Charged side chains are at home in water and hydrocarbon ones are better off buried, so a surface that mixes them poses two problems at once. The site addressed here was such a surface, with arginines and lysine close to aliphatic and hydroxyl-bearing residues. It belonged to a putative PIN family toxin, part of a toxin-antitoxin system from Longimicrobium sp.

Target sequence: MRRVVFDSSVLVSVALSEHGVPAQAWKAGRALRFYPFTTQAIIDEVRTTLDSPRIRKRHDCARAAAALIDSLTFDVFHVAGIAFVEVFVRDPNDYMILAAAADAEADVLVTSDHDLLVLRSFRSTLILTPRQFLDWLDETEPDQGER

Starting minibinder, 76 residues: SQEEIADALFDQLEAARNQIYSDFEESGGSPEDYYDELVAVGNEFRAKFAAEGIESEELPLLIQAPLDDAEALINQ

A model of the two together, with the target as the first chain:
């Protein structure tokens, strides 16, 4: 089955752009095209970022943020996100994301972070942008009667 | 203060993006041109923040959100 972890910044983008590519990628899980996995650390970071006064002042995201946090809390699988990460990355937050992907045994990690994307993969997990992930879903979709 | 400078720059960015959107909406213009204008404004404000020595976690998010919307329009 398709097991997927979303980077916290991609999840923030889901709340900030209802029709953008990150939101389209996230909505594919609502259609059961993949199983989303997350950690409490990711949820906490998303909440903290979306609660920022600078974001709130300049972007009306309260309803979308509440809906996203609710989905992350109640509608996705949770893992501890404490796996050992054996690759070097500069940002401690990137360690948290890679640990989440490892604990989820994710097929894909969805991110826009260049430092993660240059790895191309981590263990068996592909590291893809939201656009690349949508393409990957379409290319790997089980036959739905097209044969 | 640096915080006050940052807030002023964020207000200017918001005003510029709103003007770009209003012009696009009124003209019935190309979503691709709209996207390109948003890229240009984003680059302008990244440079303004860098010139003041201000780092902000919010800046890339506020630049990217309207770009994501514009990209969706291109791909309709």

All structures and outcomes below were computed, and none was measured in an assay. In the starting model, the binder's helix 1 lay against the target's Arg54, Lys57 and Arg58, while helix 3 covered the target's Val12, Leu16 and Ile55. Each mutant was made from and compared with the reference, meaning the best design up to that point.

The first swap, F10L, replaced a helix 1 phenylalanine that rested against the target's Arg54 and Arg58. In terms of predicted binding, it was an improvement over the start, and it became the reference. Leu10 kept both contacts, while the binder's Arg17 gained a hydrogen bond to the backbone of target Arg58 and its Glu58 stopped packing against target Ser52. Leucine may have fitted between the arginine stems more easily than a rigid ring.

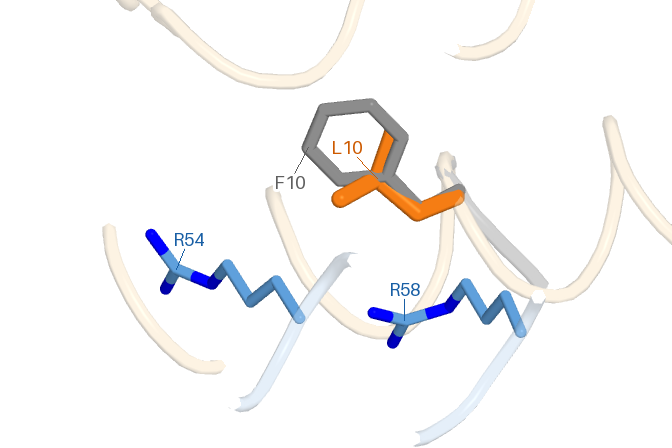
F10L beside Arg54 and Arg58, with the old side chain in gray, the new one in orange and target residues in blue. Throughout, dashed lines are the polar contacts of just the one model drawn; some don't hold up in repeat predictions, and the text doesn't count them.

L10Y put tyrosine in place of that leucine, between the same target arginines. This mutant was predicted to show far weaker binding than the reference, so Leu10 stayed. It could not be placed reliably on the target, but the result was consistent with an aliphatic side chain suiting this spot better than an aromatic one.

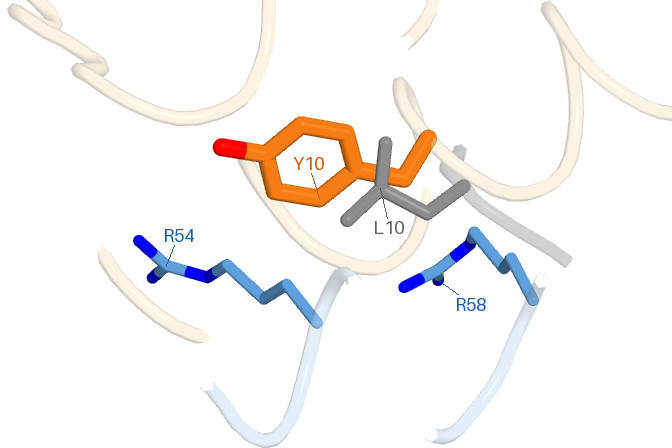
L10Y with target Arg54 and Arg58.

D11E, A65Y and D68S came together. The binder's Asp11 had formed salt bridges with target Lys57 and Arg58, while its Ala65 touched target Leu16 and its Asp68 touched target Pro22. With these swaps, the binder was expected to bind much less tightly, and they were dropped. No dependable complex emerged. Tyrosine may have been too large for the alanine's space, though no single swap could be blamed.

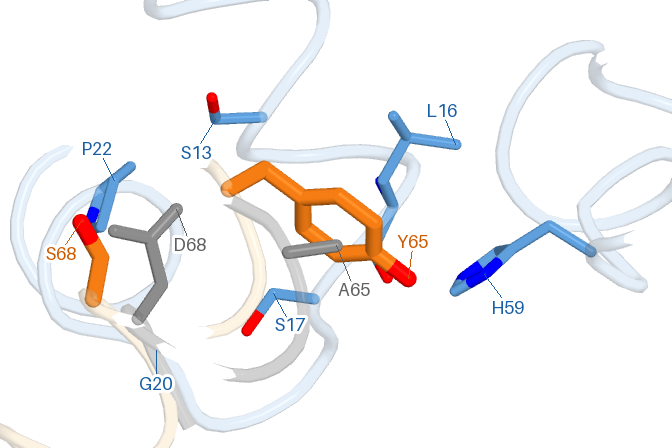
A65Y and D68S, overlaid on the reference pose, near target Leu16, Ser17 and Pro22.

E14S shortened a helix 1 glutamate that leaned on target Arg58. By prediction, the mutant bound the target more tightly than the reference, and it took over that role. Ser14 touched the same arginine, so the contacts did not explain the gain. The glutamate had made no salt bridge, and its charge may have been a burden on an already acidic helix.

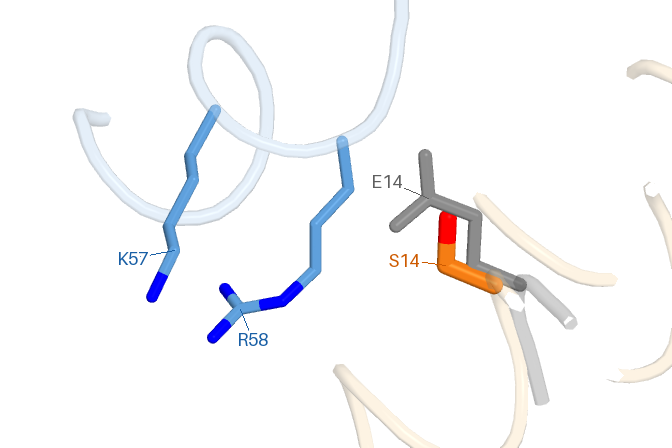
E14S next to target Lys57 and Arg58.

On helix 3, L61F replaced a leucine in contact with target Val12 and Ile55. The swap was computed to be beneficial for binding and was carried forward. Phe61 reached target Ser9, Val12, Leu16 and Thr49, which suggested that the ring filled more of this largely nonpolar patch.

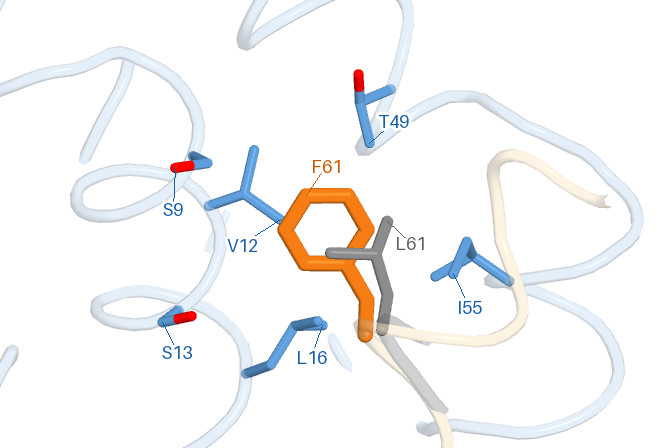
L61F among target Ser9, Val12, Leu16, Thr49 and Ile55.

F61V exchanged that ring, with its broad footprint on the patch, for valine. For modelled binding this was a large step backward, and Phe61 was retained. Val61 touched only target Val12 and Ile55, and the binder's Glu71 traded a salt bridge with target Arg131 for contact with target Val21. Like leucine, valine probably lacked the reach to span the patch.

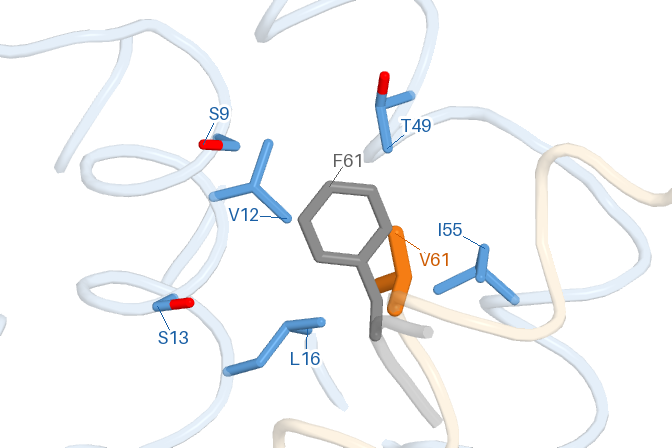
F61V among target Ser9, Val12, Leu16, Thr49 and Ile55.

A6E introduced an acid where the binder's Ala6 only grazed target Arg54. The mutant was predicted to show much weaker binding than the reference and was set aside. Glu6 did lie against that arginine and form a salt bridge, and binder Glu71 picked up target Val21. However, binder Glu3 lost its backbone hydrogen bond with target Arg54, and binder Asp68 lost contact with target Ser17. The new ion pair may have come at the expense of the wider fit.

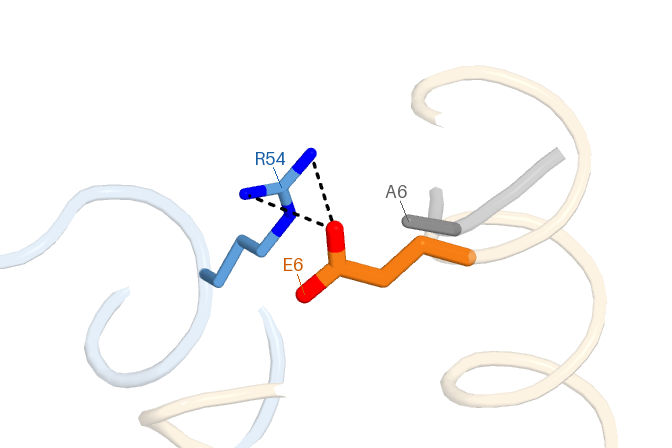
A6E beside target Arg54.

D7N removed the charge from the binder's Asp7, which had salt bridges to target Arg54 and Arg58 and a backbone hydrogen bond with the latter. With D7N, the binder was expected to bind far less tightly, so the aspartate stayed. Asn7 kept only the hydrogen bond, and the links from binder Glu3 to target Arg54 and from binder Asp68 to target Ser17 also went. Because asparagine is nearly the same shape as aspartate, the missing charge was the likely cause.

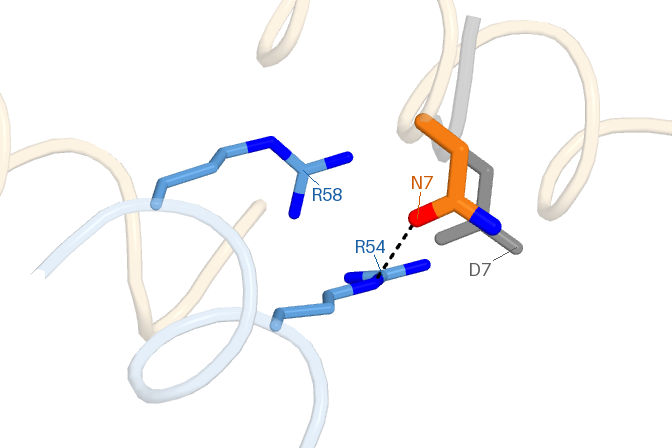
D7N with target Arg54 and Arg58.

L10I, S14T and F61Q were combined, changing the binder's leucine against target Arg54 and Arg58, its serine against target Arg58, and its ring on the nonpolar patch. In the calculation, this mutant bound much less tightly than the reference, and it was discarded. Its position on the target was uncertain. A polar amide on the patch was a plausible cost, as were two beta-branched residues in a helix, but their effects could not be separated.

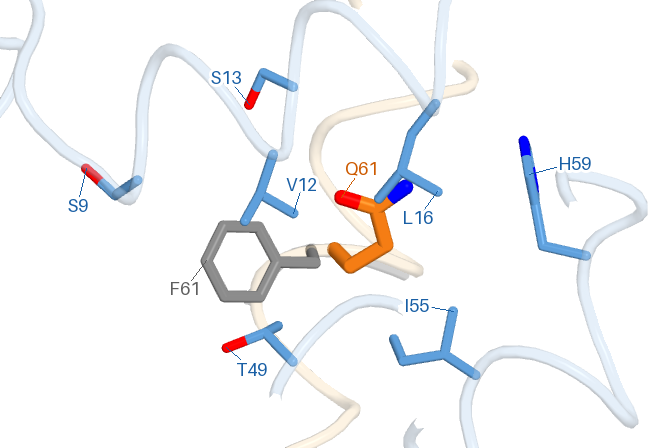
F61Q, overlaid on the reference pose, near target Val12, Leu16, Thr49 and Ile55.

A6F placed a ring at the binder alanine that just brushed target Arg54. The swap was predicted to be strongly detrimental to binding and was not kept. Phe6 lay against the arginine, which gained a salt bridge to binder Glu3, in place of a backbone hydrogen bond, and a hydrogen bond to binder Ser56. The arginine also lost binder Leu10 and Asp7, the latter pairing with target Lys57 instead. As with A6E, a larger residue introduced here alone seemed to disturb its neighbours' contacts.

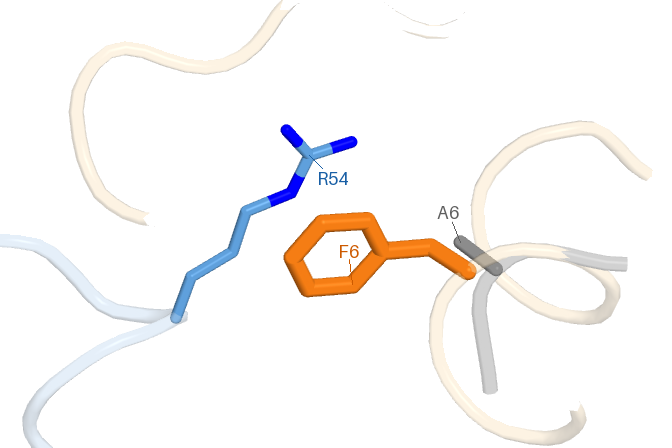
A6F beside target Arg54, with the old binder overlaid on the new pose.

E3K, D11Y and A72V were made together. The binder's Glu3 had a backbone hydrogen bond with target Arg54, its Asp11 paired with target Lys57 and Arg58, and its Ala72 touched target His19. In terms of expected binding, the set was a major setback, and the reference stood. No convincing bound arrangement was found. Losing two acids opposite basic residues probably hurt, although the valine may also have contributed.

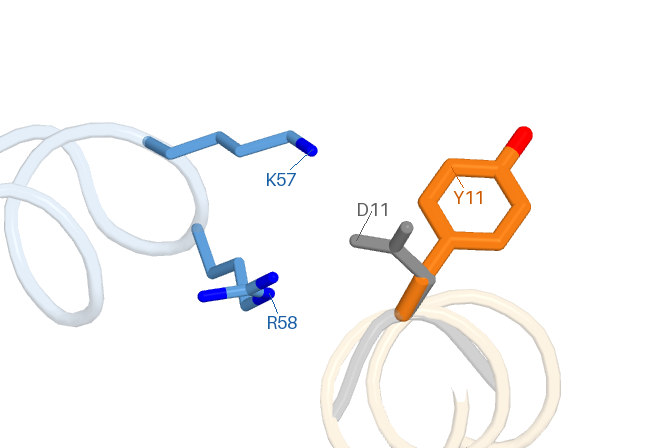
D11Y, overlaid on the reference pose, with target Lys57 and Arg58.

S14W replaced the binder's small serine against target Arg58 with tryptophan. The mutant was predicted to show binding on par with the reference, so Ser14 remained. Trp14 lay along that arginine and hydrogen-bonded to its backbone, while binder Arg17 lost its own such bond. The binder's Asp7 switched from target Arg54 to target Lys57, and its Glu58 took up a salt bridge with target Arg54. These exchanges may have cancelled out, and small size was apparently not why serine had beaten glutamate.

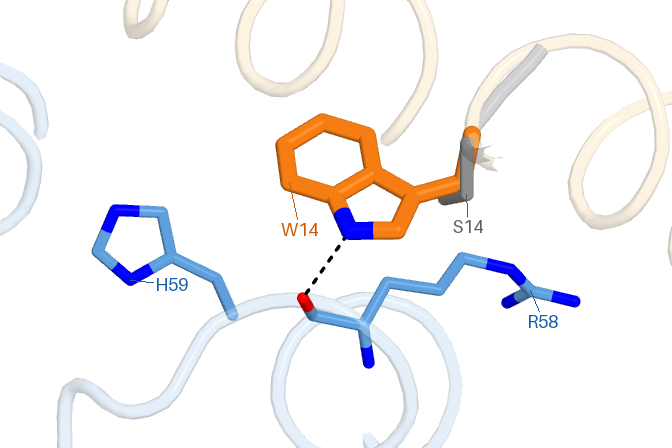
S14W next to target Arg58 and His59.

E58R reversed the charge of the binder's Glu58, which hydrogen-bonded to target Ser52 and sat against target Arg54 and Ile55. With this swap, the binder was expected to hold on far less tightly, and the glutamate was kept. There was no trustworthy pose to inspect, but repulsion from the target's basic cluster was a reasonable explanation.

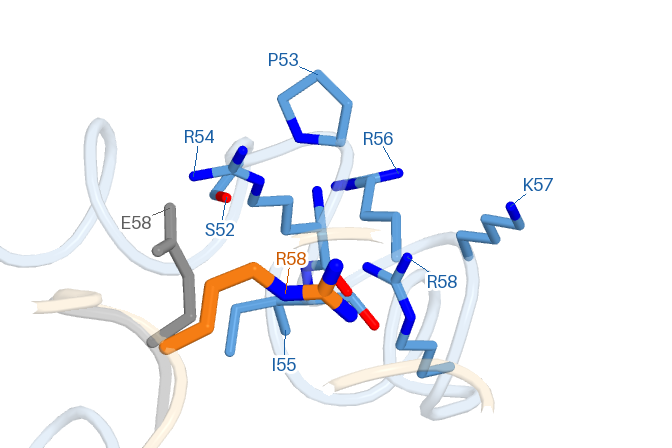
E58R, overlaid on the reference pose, near target Ser52, Arg54 and Ile55.

R46V changed a helix 2 arginine that had no lasting contact with the target. As modelled, the mutant bound about as well as the reference, and it was not adopted. Val46 made no consistent contact either, presumably because the position lay outside the interface.

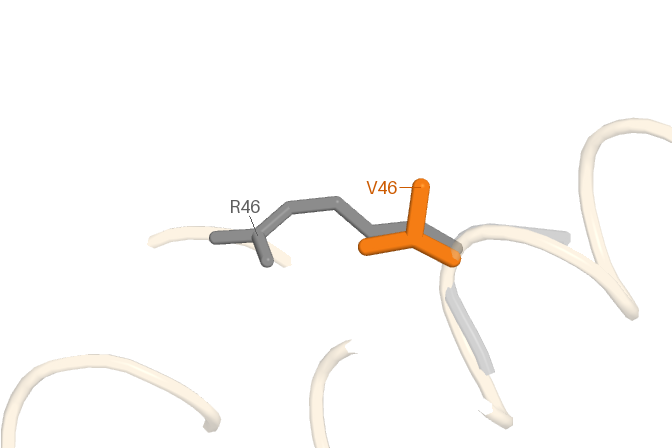
R46V, with no target residue near enough to be drawn.

D7Q, R17L and E71S altered three polar links: binder Asp7 to target Arg54 and Arg58, binder Arg17 to the backbone of target Arg58, and binder Glu71 to target Arg131. Together they were computed to be highly detrimental to binding and were dropped. The mutant had no well-defined placement. Neutralizing Asp7 might have been enough, given D7N, but the share of each swap was unknown.

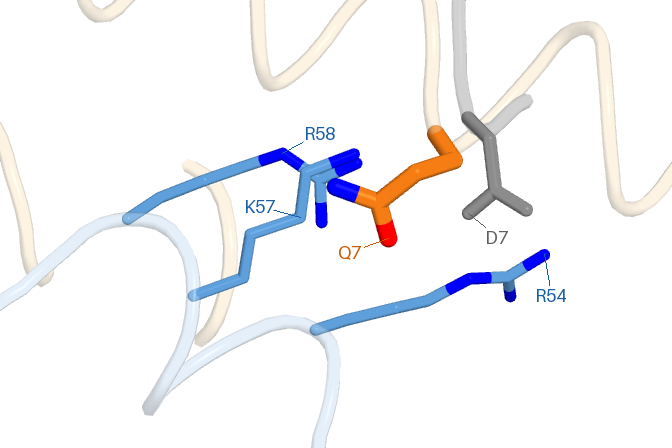
D7Q, overlaid on the reference pose, with target Arg54, Lys57 and Arg58.

E3R put arginine at the binder's Glu3, which had a backbone hydrogen bond with target Arg54. In predicted binding it fell far behind the reference, which was retained. The complex was too uncertain for contacts to be read. A positive charge here probably repelled the target arginine, in keeping with the mutant that contained E3K.

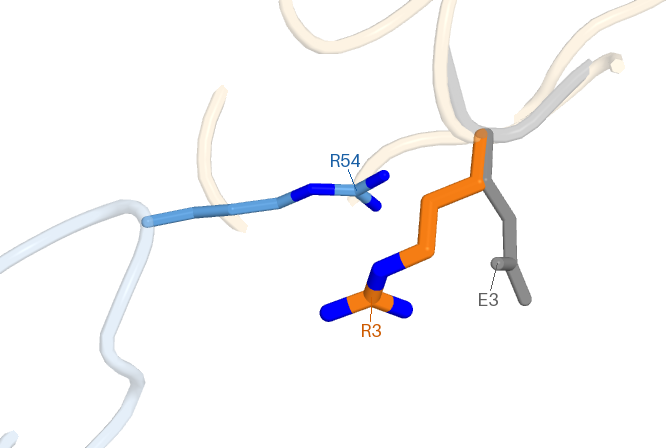
E3R, overlaid on the reference pose, beside target Arg54.

D68E added a methylene to a helix 3 aspartate that touched target Ser17 and Pro22. The mutant was expected to show weaker binding than the reference and was left behind. Glu68 still met target Pro22 and hydrogen-bonded to the backbone of target Val21, but it left target Ser17, and binder Leu62 came away from target Ile55. The longer side chain may have nudged the helix out of position.

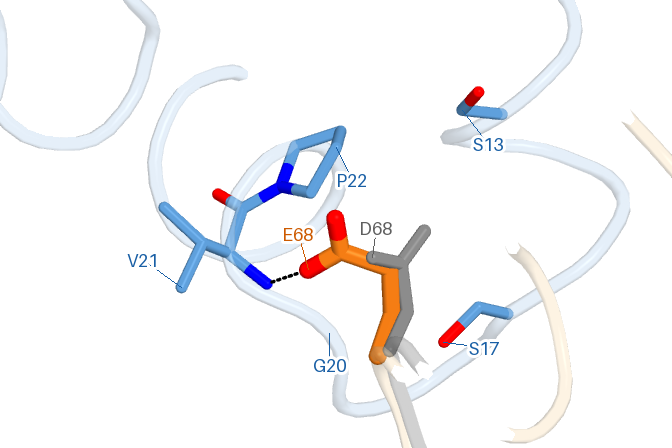
D68E near target Ser17, Val21 and Pro22.

E3D, A6E and E57K came as a set. The binder's Glu3 had its backbone hydrogen bond with target Arg54, its Ala6 scarcely reached that residue, and its loop residue Glu57 had no regular partner on the target. With these swaps, the binder was expected to bind more tightly, and the mutant became the reference. Asp3 and Glu6 both formed salt bridges with target Arg54, Glu6 also lay against it, and the binder's new Lys57 touched target Thr49. Since A6E alone had fared badly, its effect seemed to depend on its company. The shorter Asp3 may have let both acids share the arginine, or the loop swap may have outweighed a continuing cost.

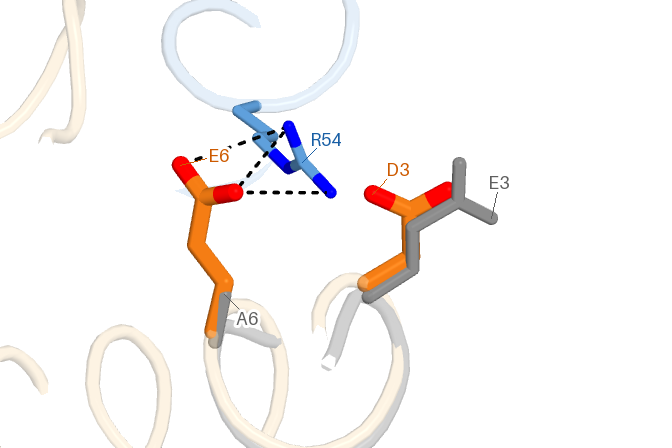
E3D and A6E around target Arg54.

D11F put phenylalanine at the binder aspartate that bridged target Lys57 and Arg58. By prediction, the mutant bound far less tightly than the reference, and Asp11 stayed. No reliable pose was obtained, but a ring cannot form salt bridges, and their loss was the likely reason.

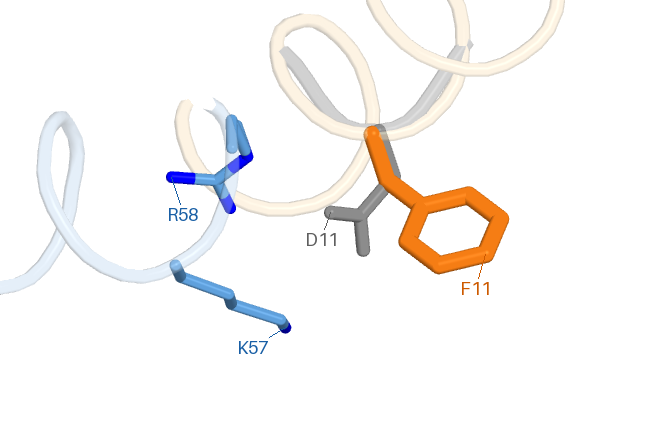
D11F, overlaid on the reference pose, with target Lys57 and Arg58.

The best design overall carried E3D, A6E, F10L, E14S, E57K and L61F. It was predicted to bind far better than the start, with a confidently modelled interface.

Final sequence: SQDEIEDALLDQLSAARNQIYSDFEESGGSPEDYYDELVAVGNEFRAKFAAEGIESKELPFLIQAPLDDAEALINQ

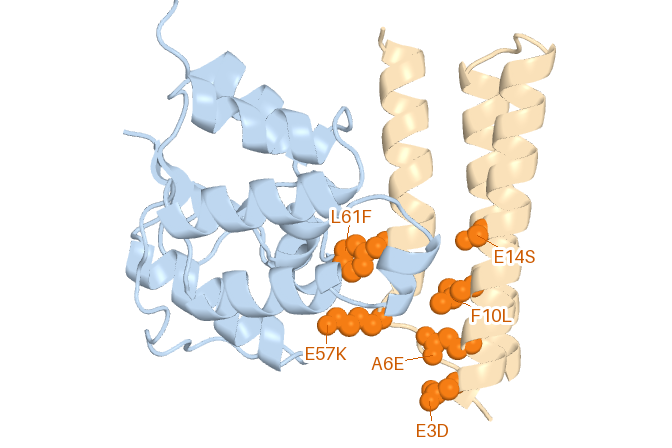
The final complex, with the target in pale blue, the binder in pale orange and side chains that differ from the start as orange spheres.

The predictions favored a binder that met the target's Arg54, Lys57 and Arg58 with acids. The binder's Asp7, Asp11 and Glu58 had the clearest support, while Asp3 and Glu6 were favored only as part of a set with the binder's Lys57. Among these charges, position 10 did best as leucine, whereas position 14 accepted serine or tryptophan. On helix 3, the preferred residue at position 61 was phenylalanine, spread over the target's Val12, Leu16 and Ile55, and aspartate was preferred to glutamate at position 68.

The changes to avoid in the binder were a positive charge at position 3 or 58, loss of the acid at 7 or 11, an aromatic ring at 10, a smaller aliphatic residue at 61, and enlargement of position 6 on its own. An added salt bridge or hydrogen bond did not guarantee better predicted binding when existing contacts were lost along the way.